# Designing a minibinder for an ArsR-type helix-turn-helix protein

The target is a protein containing an ArsR-type helix-turn-helix domain, a fold common in transcriptional regulators.

Target sequence: MEDRLSRVFAALADPTRRDMVARLAVADATVNELAEPYSVTVQAVSKHLKVLEDAGLVSRSREAQRRPVHLEAEVFDLMTKWIERYRREAEQRYRRLDAVLAELATEDDQQTRNEGEAS

Starting binder, 65 residues: SEEFEETFDKFEEAIENGDLEAIEKYSKKLVRLIRSSPDPEDKAEQLERLLRAFVKLFEKLQAAQ

A model of the two together, with the target as the first chain:
């Protein structure tokens, strides 16, 4: 999971690859179509696409003639789910800290009648 | 769009403040706004900006470990 996220974000650290992903979100495109606006070779675009494909961000069609590149819709879910998981893990760390501090505060007596007993 | 720009500003502010709940909320809203954008050029520009912000967020959170 973390290796996949690191690969995704490394792939997107490059501004050309971000632009390619953004254009693919609008419509599928062939390698030639992606190369046109950058004034670079098809080979250079193919290298970028391989990095994106390895990260799971794009896939290539099995159509023999055009072979359009397709953005994997899960990229949106991957990023928002990563944020949600990070928040949950941070919240759990705070809960553990709060429990330790509450334990330290209870050496003499709970300042309330201990909510745990009332439950 | 105006709603996208307002939401994106709030997203960036949440990142600056480390407000993880707001970061999650606004990231989901931004994805929804991009998907519903009627102008293909706006959609592409908005997604590129969001991806750039996610990369920066990831780098920030990794550095905090």
């Amino acid at each position: 999971m973390e290796d996949r996220l690191s690969r995704v974000f490394a792939a997107l650290a490059d501004p050309t690859r971000r632009d390619m992903v953004a254009r693919l979100a609008v419509a599928d495109a062939t390698v030639n179509e992606l190369a046109e606006p950058y004034s670079v070779t098809v080979q250079a675009v193919s290298k970028h696409l391989k990095v994106l494909e390895d990260a799971g961000l794009v896939s290539r069609s099995r159509e023999a003639q055009r072979r359009p590149v397709h953005l994997e819709a899960e990229v949106f879910d991957l990023m928002t789910k990563w944020i949600e998981r990070y928040r949950r893990e941070a919240e759990q760390r705070y809960r553990r800290l709060d429990a330790v501090l509450a334990e330290l505060a209870t050496e003499d007596d709970q300042q309330t009648r201990n909510e745990g007993e009332a439950s | 769009s105006e709603e996208f720009e307002e939401t994106f500003d709030k997203f960036e502010e949440a990142i600056e403040n480390g407000d993880l709940e707001a970061i999650e909320k606004y990231s989901k809203k931004l994805v929804r706004l991009i998907r519903s954008s009627p102008d293909p050029e706006d959609k592409a520009e908005q997604l590129e900006r969001l991806l750039r912000a996610f990369v920066k967020l990831f780098e920030k959170l990794q550095a905090a470990q």

The site is helical, drawing on the target's Leu5 to Val26 and Phe76 to Glu91, and mixes hydrophobic and charged side chains. The binder meets it with helices 2 and 3. All structures and outcomes here are computed and would need laboratory testing to confirm.

Each variant is built on, and compared with, the current lead, the best design so far. Mutations always refer to the binder.

## Glu21 to Arg and Pro40 to Gly

Q: How do these mutations, in helices 2 and 3 respectively, affect the starting design?

A: The modelled interface improves, and this variant becomes the current lead. Glu21 only grazed target Arg87; Arg21 lies against it and forms a salt bridge with target Glu91, which may outweigh the like-charge repulsion. Gly40 largely gives up proline's contact with target Val26. Neither mutation can be credited alone.

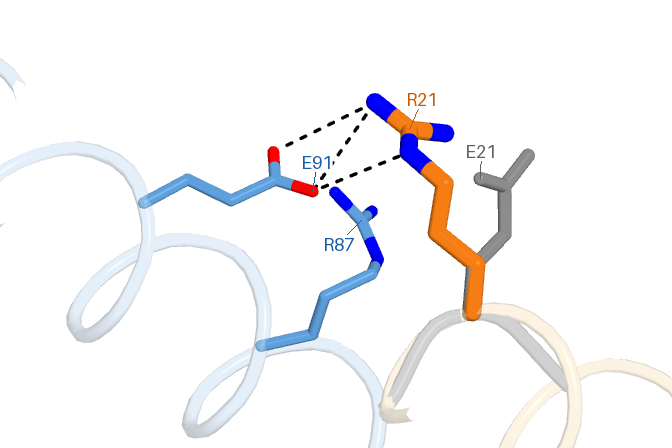
Glu21 to Arg near target Arg87 and Glu91, with the old side chain gray, the new one orange and target residues blue. Here and below, any dashes link polar atoms that lie close in one sampled model; some don't hold up in repeat predictions, and the text doesn't count them.

## Glu24 to Val and Ala44 to Leu

Q: What follows from placing branched hydrophobic residues in helices 2 and 3?

A: The variant is far inferior by the score, and no reliable binding pose emerges. Glu24 had touched target Ile83 and Glu84 and formed a salt bridge with Arg87, while Ala44 met target Ala22. Valine cannot make that bridge, a plausible cause, though Leu44 may contribute.

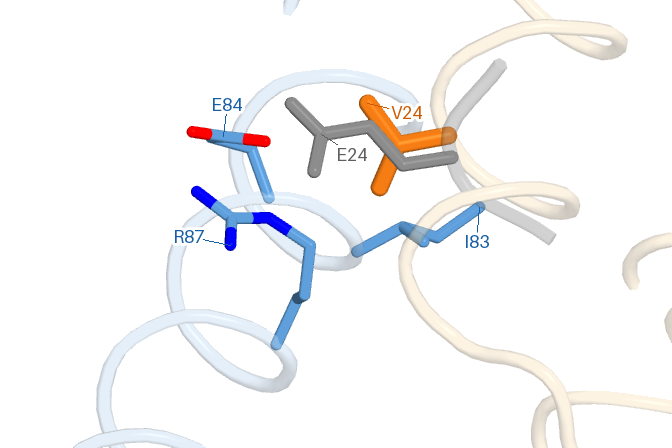
Glu24 to Val, with target Ile83, Glu84 and Arg87.

## Ala44 to Tyr and Phe58 to Gln

Q: What happens when helix 3 gains one ring and loses another?

A: The score is about level, so the current lead stays. Tyr44 keeps target Ala22, reaches Arg23 and hydrogen-bonds to Asp19. Gln58 touches target Phe9 and Trp82, as phenylalanine did. Contacts elsewhere both appear and vanish, so gains may be offsetting losses.

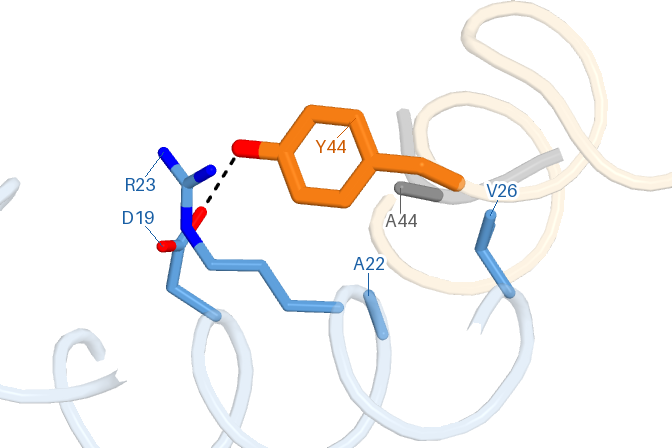
Ala44 to Tyr, with target Asp19, Ala22, Arg23 and Val26.

## Phe54 to Leu

Q: How does a smaller hydrophobic side chain fare at this helix 3 position?

A: The modelled interface is essentially unchanged, and the mutation is not kept. Phe54 touched target Met79 and Ile83, whereas leucine reaches only Met79. The ring appears dispensable here.

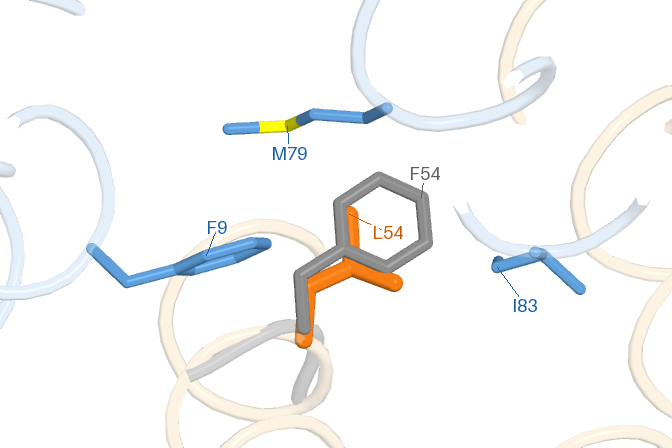
Phe54 to Leu, with target Phe9, Met79 and Ile83.

## Arg52 to Trp and Leu57 to Met

Q: What do these helix 3 substitutions do?

A: They make little difference by the score and are set aside. Trp52 maintains contact with target Arg18 without arginine's like charge. Met57, like leucine, rests against target Trp82 and Ile83. Binder Lys28 gains a salt bridge with target Glu84, while binder Leu51 loses target Met79.

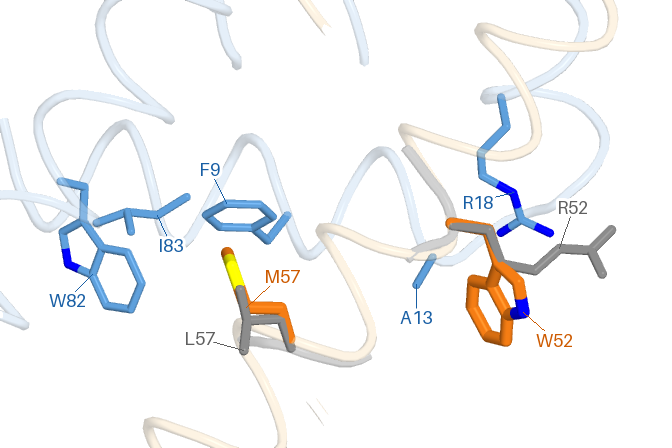
Leu57 to Met and Arg52 to Trp, with target Phe9, Ala13, Arg18, Trp82 and Ile83.

## Val55 to Lys

Q: What is the effect of a positive charge at this point in helix 3?

A: The modelled interface deteriorates. Val55 touched target Leu12 and Ala13, but lysine retains only Ala13. A long, charged side chain probably suits this nonpolar patch poorly, and valine stays.

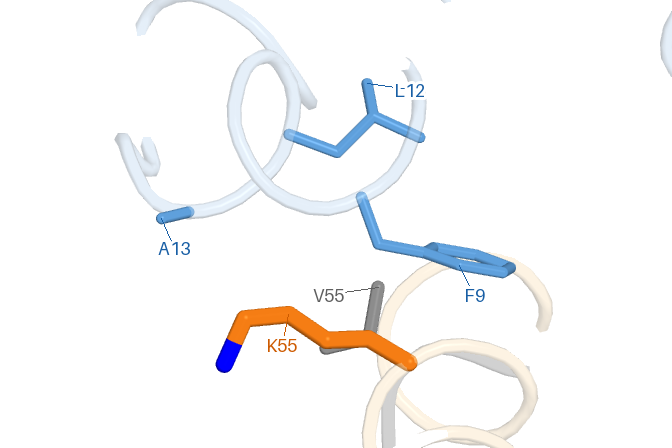
Val55 to Lys, with target Phe9, Leu12 and Ala13.

## Phe58 to Tyr

Q: What does adding a hydroxyl to this helix 3 ring do?

A: The variant is superior by the score and becomes the current lead. Both rings sit against target Phe9 and Trp82, so the contacts do not explain the gain.

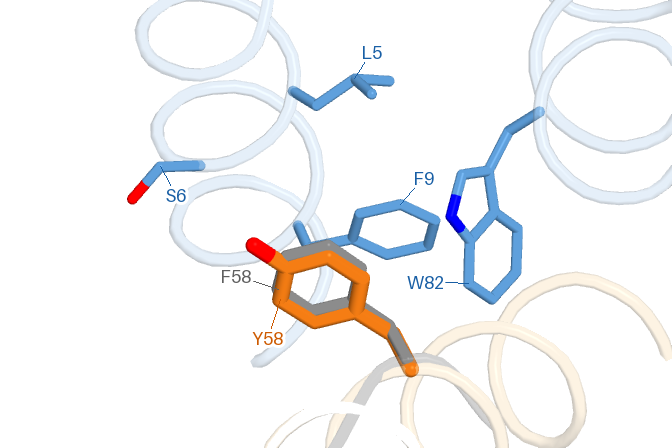
Phe58 to Tyr, with target Leu5, Ser6, Phe9 and Trp82.

## Glu48 to Gln

Q: What happens when this helix 3 acid becomes an amide?

A: The score holds roughly steady, and Glu48 is retained. Glutamine gives up the salt bridge with target Arg18 but still touches that residue and adds Asp19. Binder Val55 loses target Ala13. The bridge seems not to be essential.

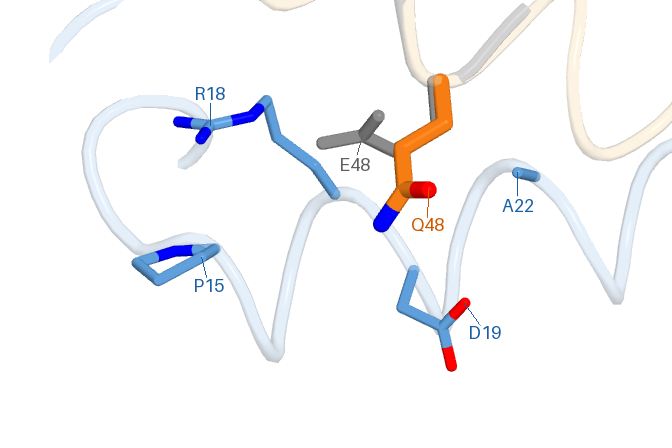
Glu48 to Gln, with target Pro15, Arg18, Asp19 and Ala22.

## Arg21 to Glu and Arg52 to Gly

Q: How does replacing these arginines, in helices 2 and 3, turn out?

A: The result is inferior by the score and is dropped. Glu21 touches target Arg87 but lacks the salt bridge to Glu91. Gly52 nearly loses contact with target Arg18, and glycine tends to destabilize helices. Either mutation could be responsible.

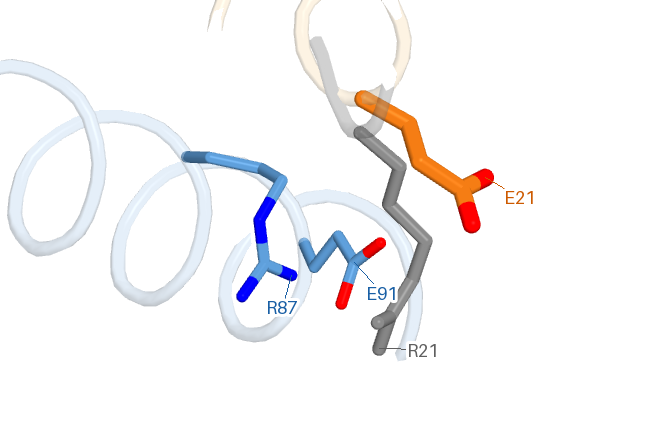
Arg21 to Glu, with target Arg87 and Glu91.

## Asp39 to Lys

Q: What comes of reversing the charge in the loop before helix 3?

A: The modelled interface is about as good as before, so the current lead stands. Asp39 had no consistent target contact. Lysine reaches target Val26, but this peripheral contact apparently adds little.

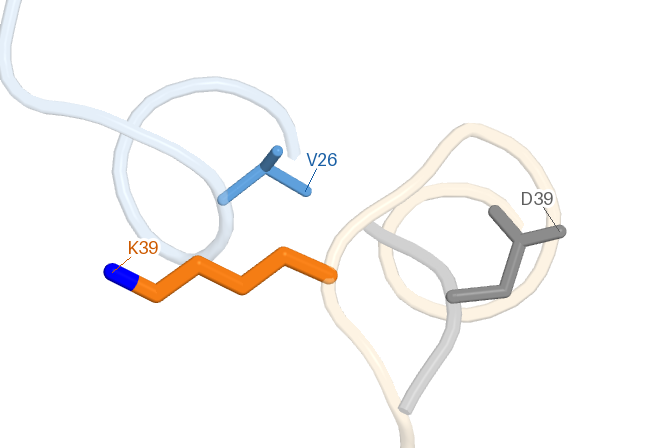
Asp39 to Lys near target Val26, with the old binder laid onto the new pose.

## Leu51 to Phe and Leu61 to Glu

Q: What happens when these helix 3 leucines become an aromatic and an acid?

A: The modelled interface deteriorates sharply, and both leucines stay. Phe51 keeps target Leu12, Arg18 and Val21 and adds Val75 and Met79. Glu61 keeps target Tyr86 but trades Trp82 for a salt bridge with Arg93. Binder Ile23 also loses target Ile83. Crowding at 51 or charge beside the aromatics at 61 could be the cause.

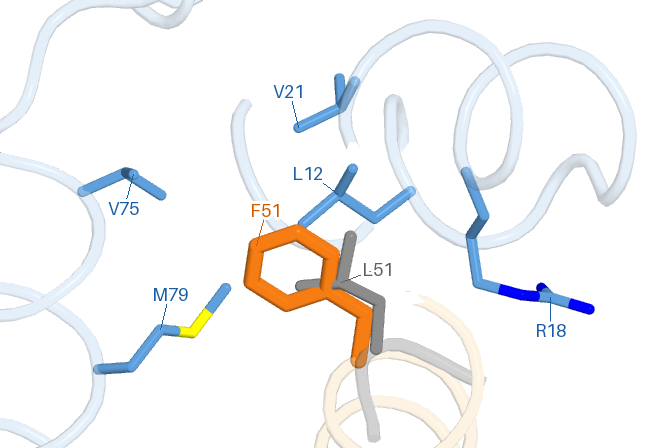
Leu51 to Phe, with target Leu12, Arg18, Val21, Val75 and Met79.

## Lys43 to Ser and Ala44 to Met

Q: What results from shortening one helix 3 side chain and lengthening its neighbor?

A: By the score it is a near tie, and neither mutation is kept. Ser43 loses lysine's contact with target Val26, while Met44 extends from target Ala22 to Arg23 and Val26, perhaps compensating. With Tyr44 also tolerated in an earlier pair, Val24 looks the likelier problem in the Val24 and Leu44 variant.

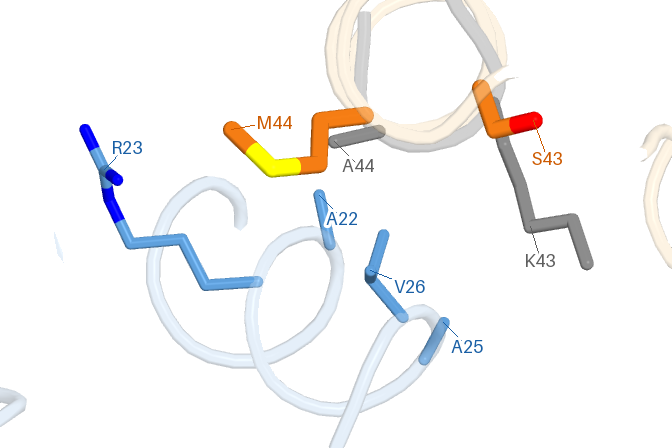
Ala44 to Met and Lys43 to Ser, with target Ala22, Arg23, Ala25 and Val26.

## Val55 to Lys

Q: How does this helix 3 mutation fare with Tyr58 present?

A: It is again inferior by the score, so valine remains. Lysine keeps target Ala13 and loses Leu12, despite new contacts from binder Phe54 to target Phe9 and binder Tyr58 to target Leu5. The repeat supports a preference for nonpolar contact here.

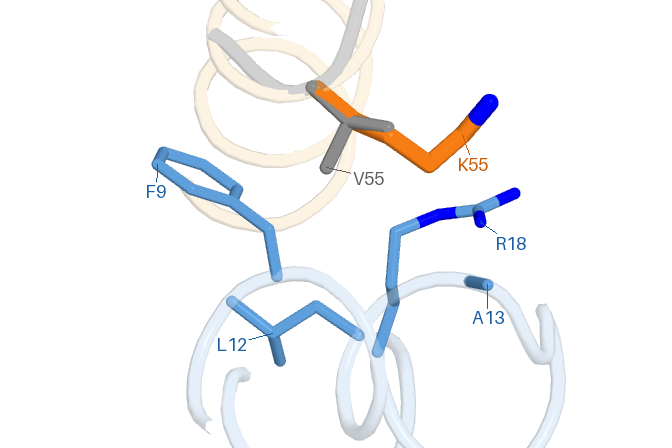
Val55 to Lys, with target Phe9, Leu12, Ala13 and Arg18.

## Ser27 to Asn and Arg35 to Val

Q: What do these helix 2 mutations do together?

A: The modelled interface deteriorates greatly, and the variant is discarded. Ser27 only brushed target Thr80 and Ile83; asparagine hydrogen-bonds to the former and presses against the latter. Val35 loses arginine's contact with target Phe76. Asparagine may crowd the interface, and both newcomers are modest helix formers, but the cause is unresolved.

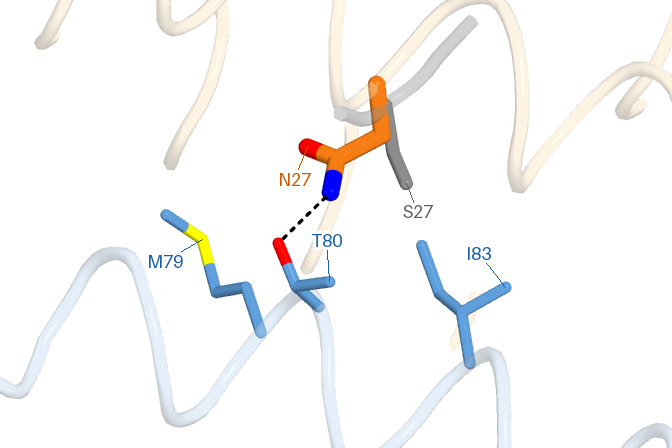
Ser27 to Asn, with target Met79, Thr80 and Ile83.

## Arg52 to Tyr

Q: What happens with an aromatic ring at this helix 3 position alone?

A: The score hardly moves, and Arg52 stays. Tyrosine keeps the contact with target Arg18 and removes the like-charge pairing. As in the Trp52 variant, that brings no clear benefit, suggesting the repulsion costs little.

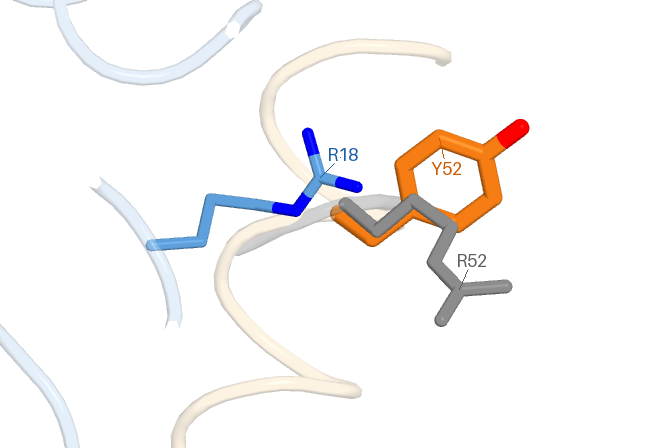
Arg52 to Tyr, with target Arg18.

## Val31 to Leu

Q: How does a longer hydrophobic side chain fare here in helix 2?

A: This variant is superior by the score and becomes the current lead. Both residues touch target Phe76; leucine may fit the ring more closely or favor the helix. Binder Arg35 loses its own Phe76 contact, so losing that contact alone is unlikely to explain the Asn27 and Val35 result.

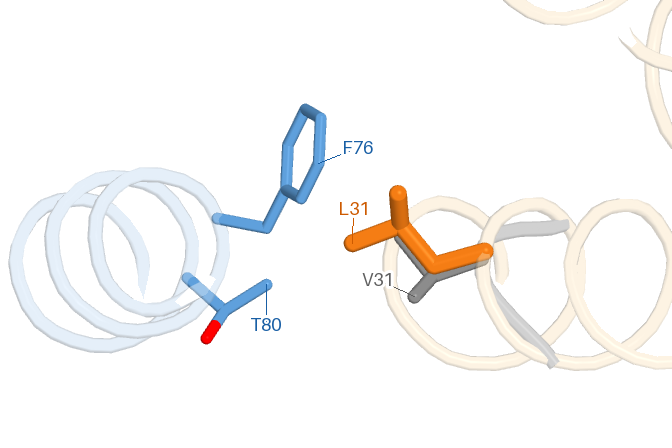
Val31 to Leu, with target Phe76 and Thr80.

## What this target wants from a binder

The best design carries Arg21, Leu31, Gly40 and Tyr58. It is far superior to the start by the score, and its interface is predicted with confidence.

Final sequence: SEEFEETFDKFEEAIENGDLRAIEKYSKKLLRLIRSSPDGEDKAEQLERLLRAFVKLYEKLQAAQ

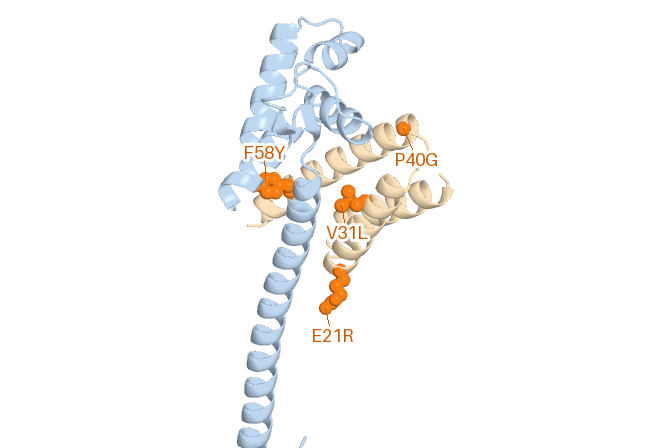
The final complex, with the target pale blue, the binder pale orange and side chains that differ from the start as orange spheres.

The predictions favor a largely hydrophobic helix 3 face. Binder Leu51 and Val55 cover the area around target Leu12, Phe54 meets target Met79 and Ile83, and Leu57, Tyr58 and Leu61 gather around target Trp82. Tyrosine is preferred to phenylalanine at 58, and leucine also serves at 54.

On helix 2, they favor leucine over valine at 31, facing target Phe76, where binder Leu47 also sits. The best design has Glu24 paired with target Arg87 and Arg21 with target Glu91, although neither bridge was tested alone. Binder positions 39, 44, 48 and 52 look more tolerant.

The models argue against lysine at 55 and against the combinations Val24 with Leu44, Glu21 with Gly52, Phe51 with Glu61, and Asn27 with Val35. An added hydrogen bond or salt bridge does not by itself ensure stronger predicted binding.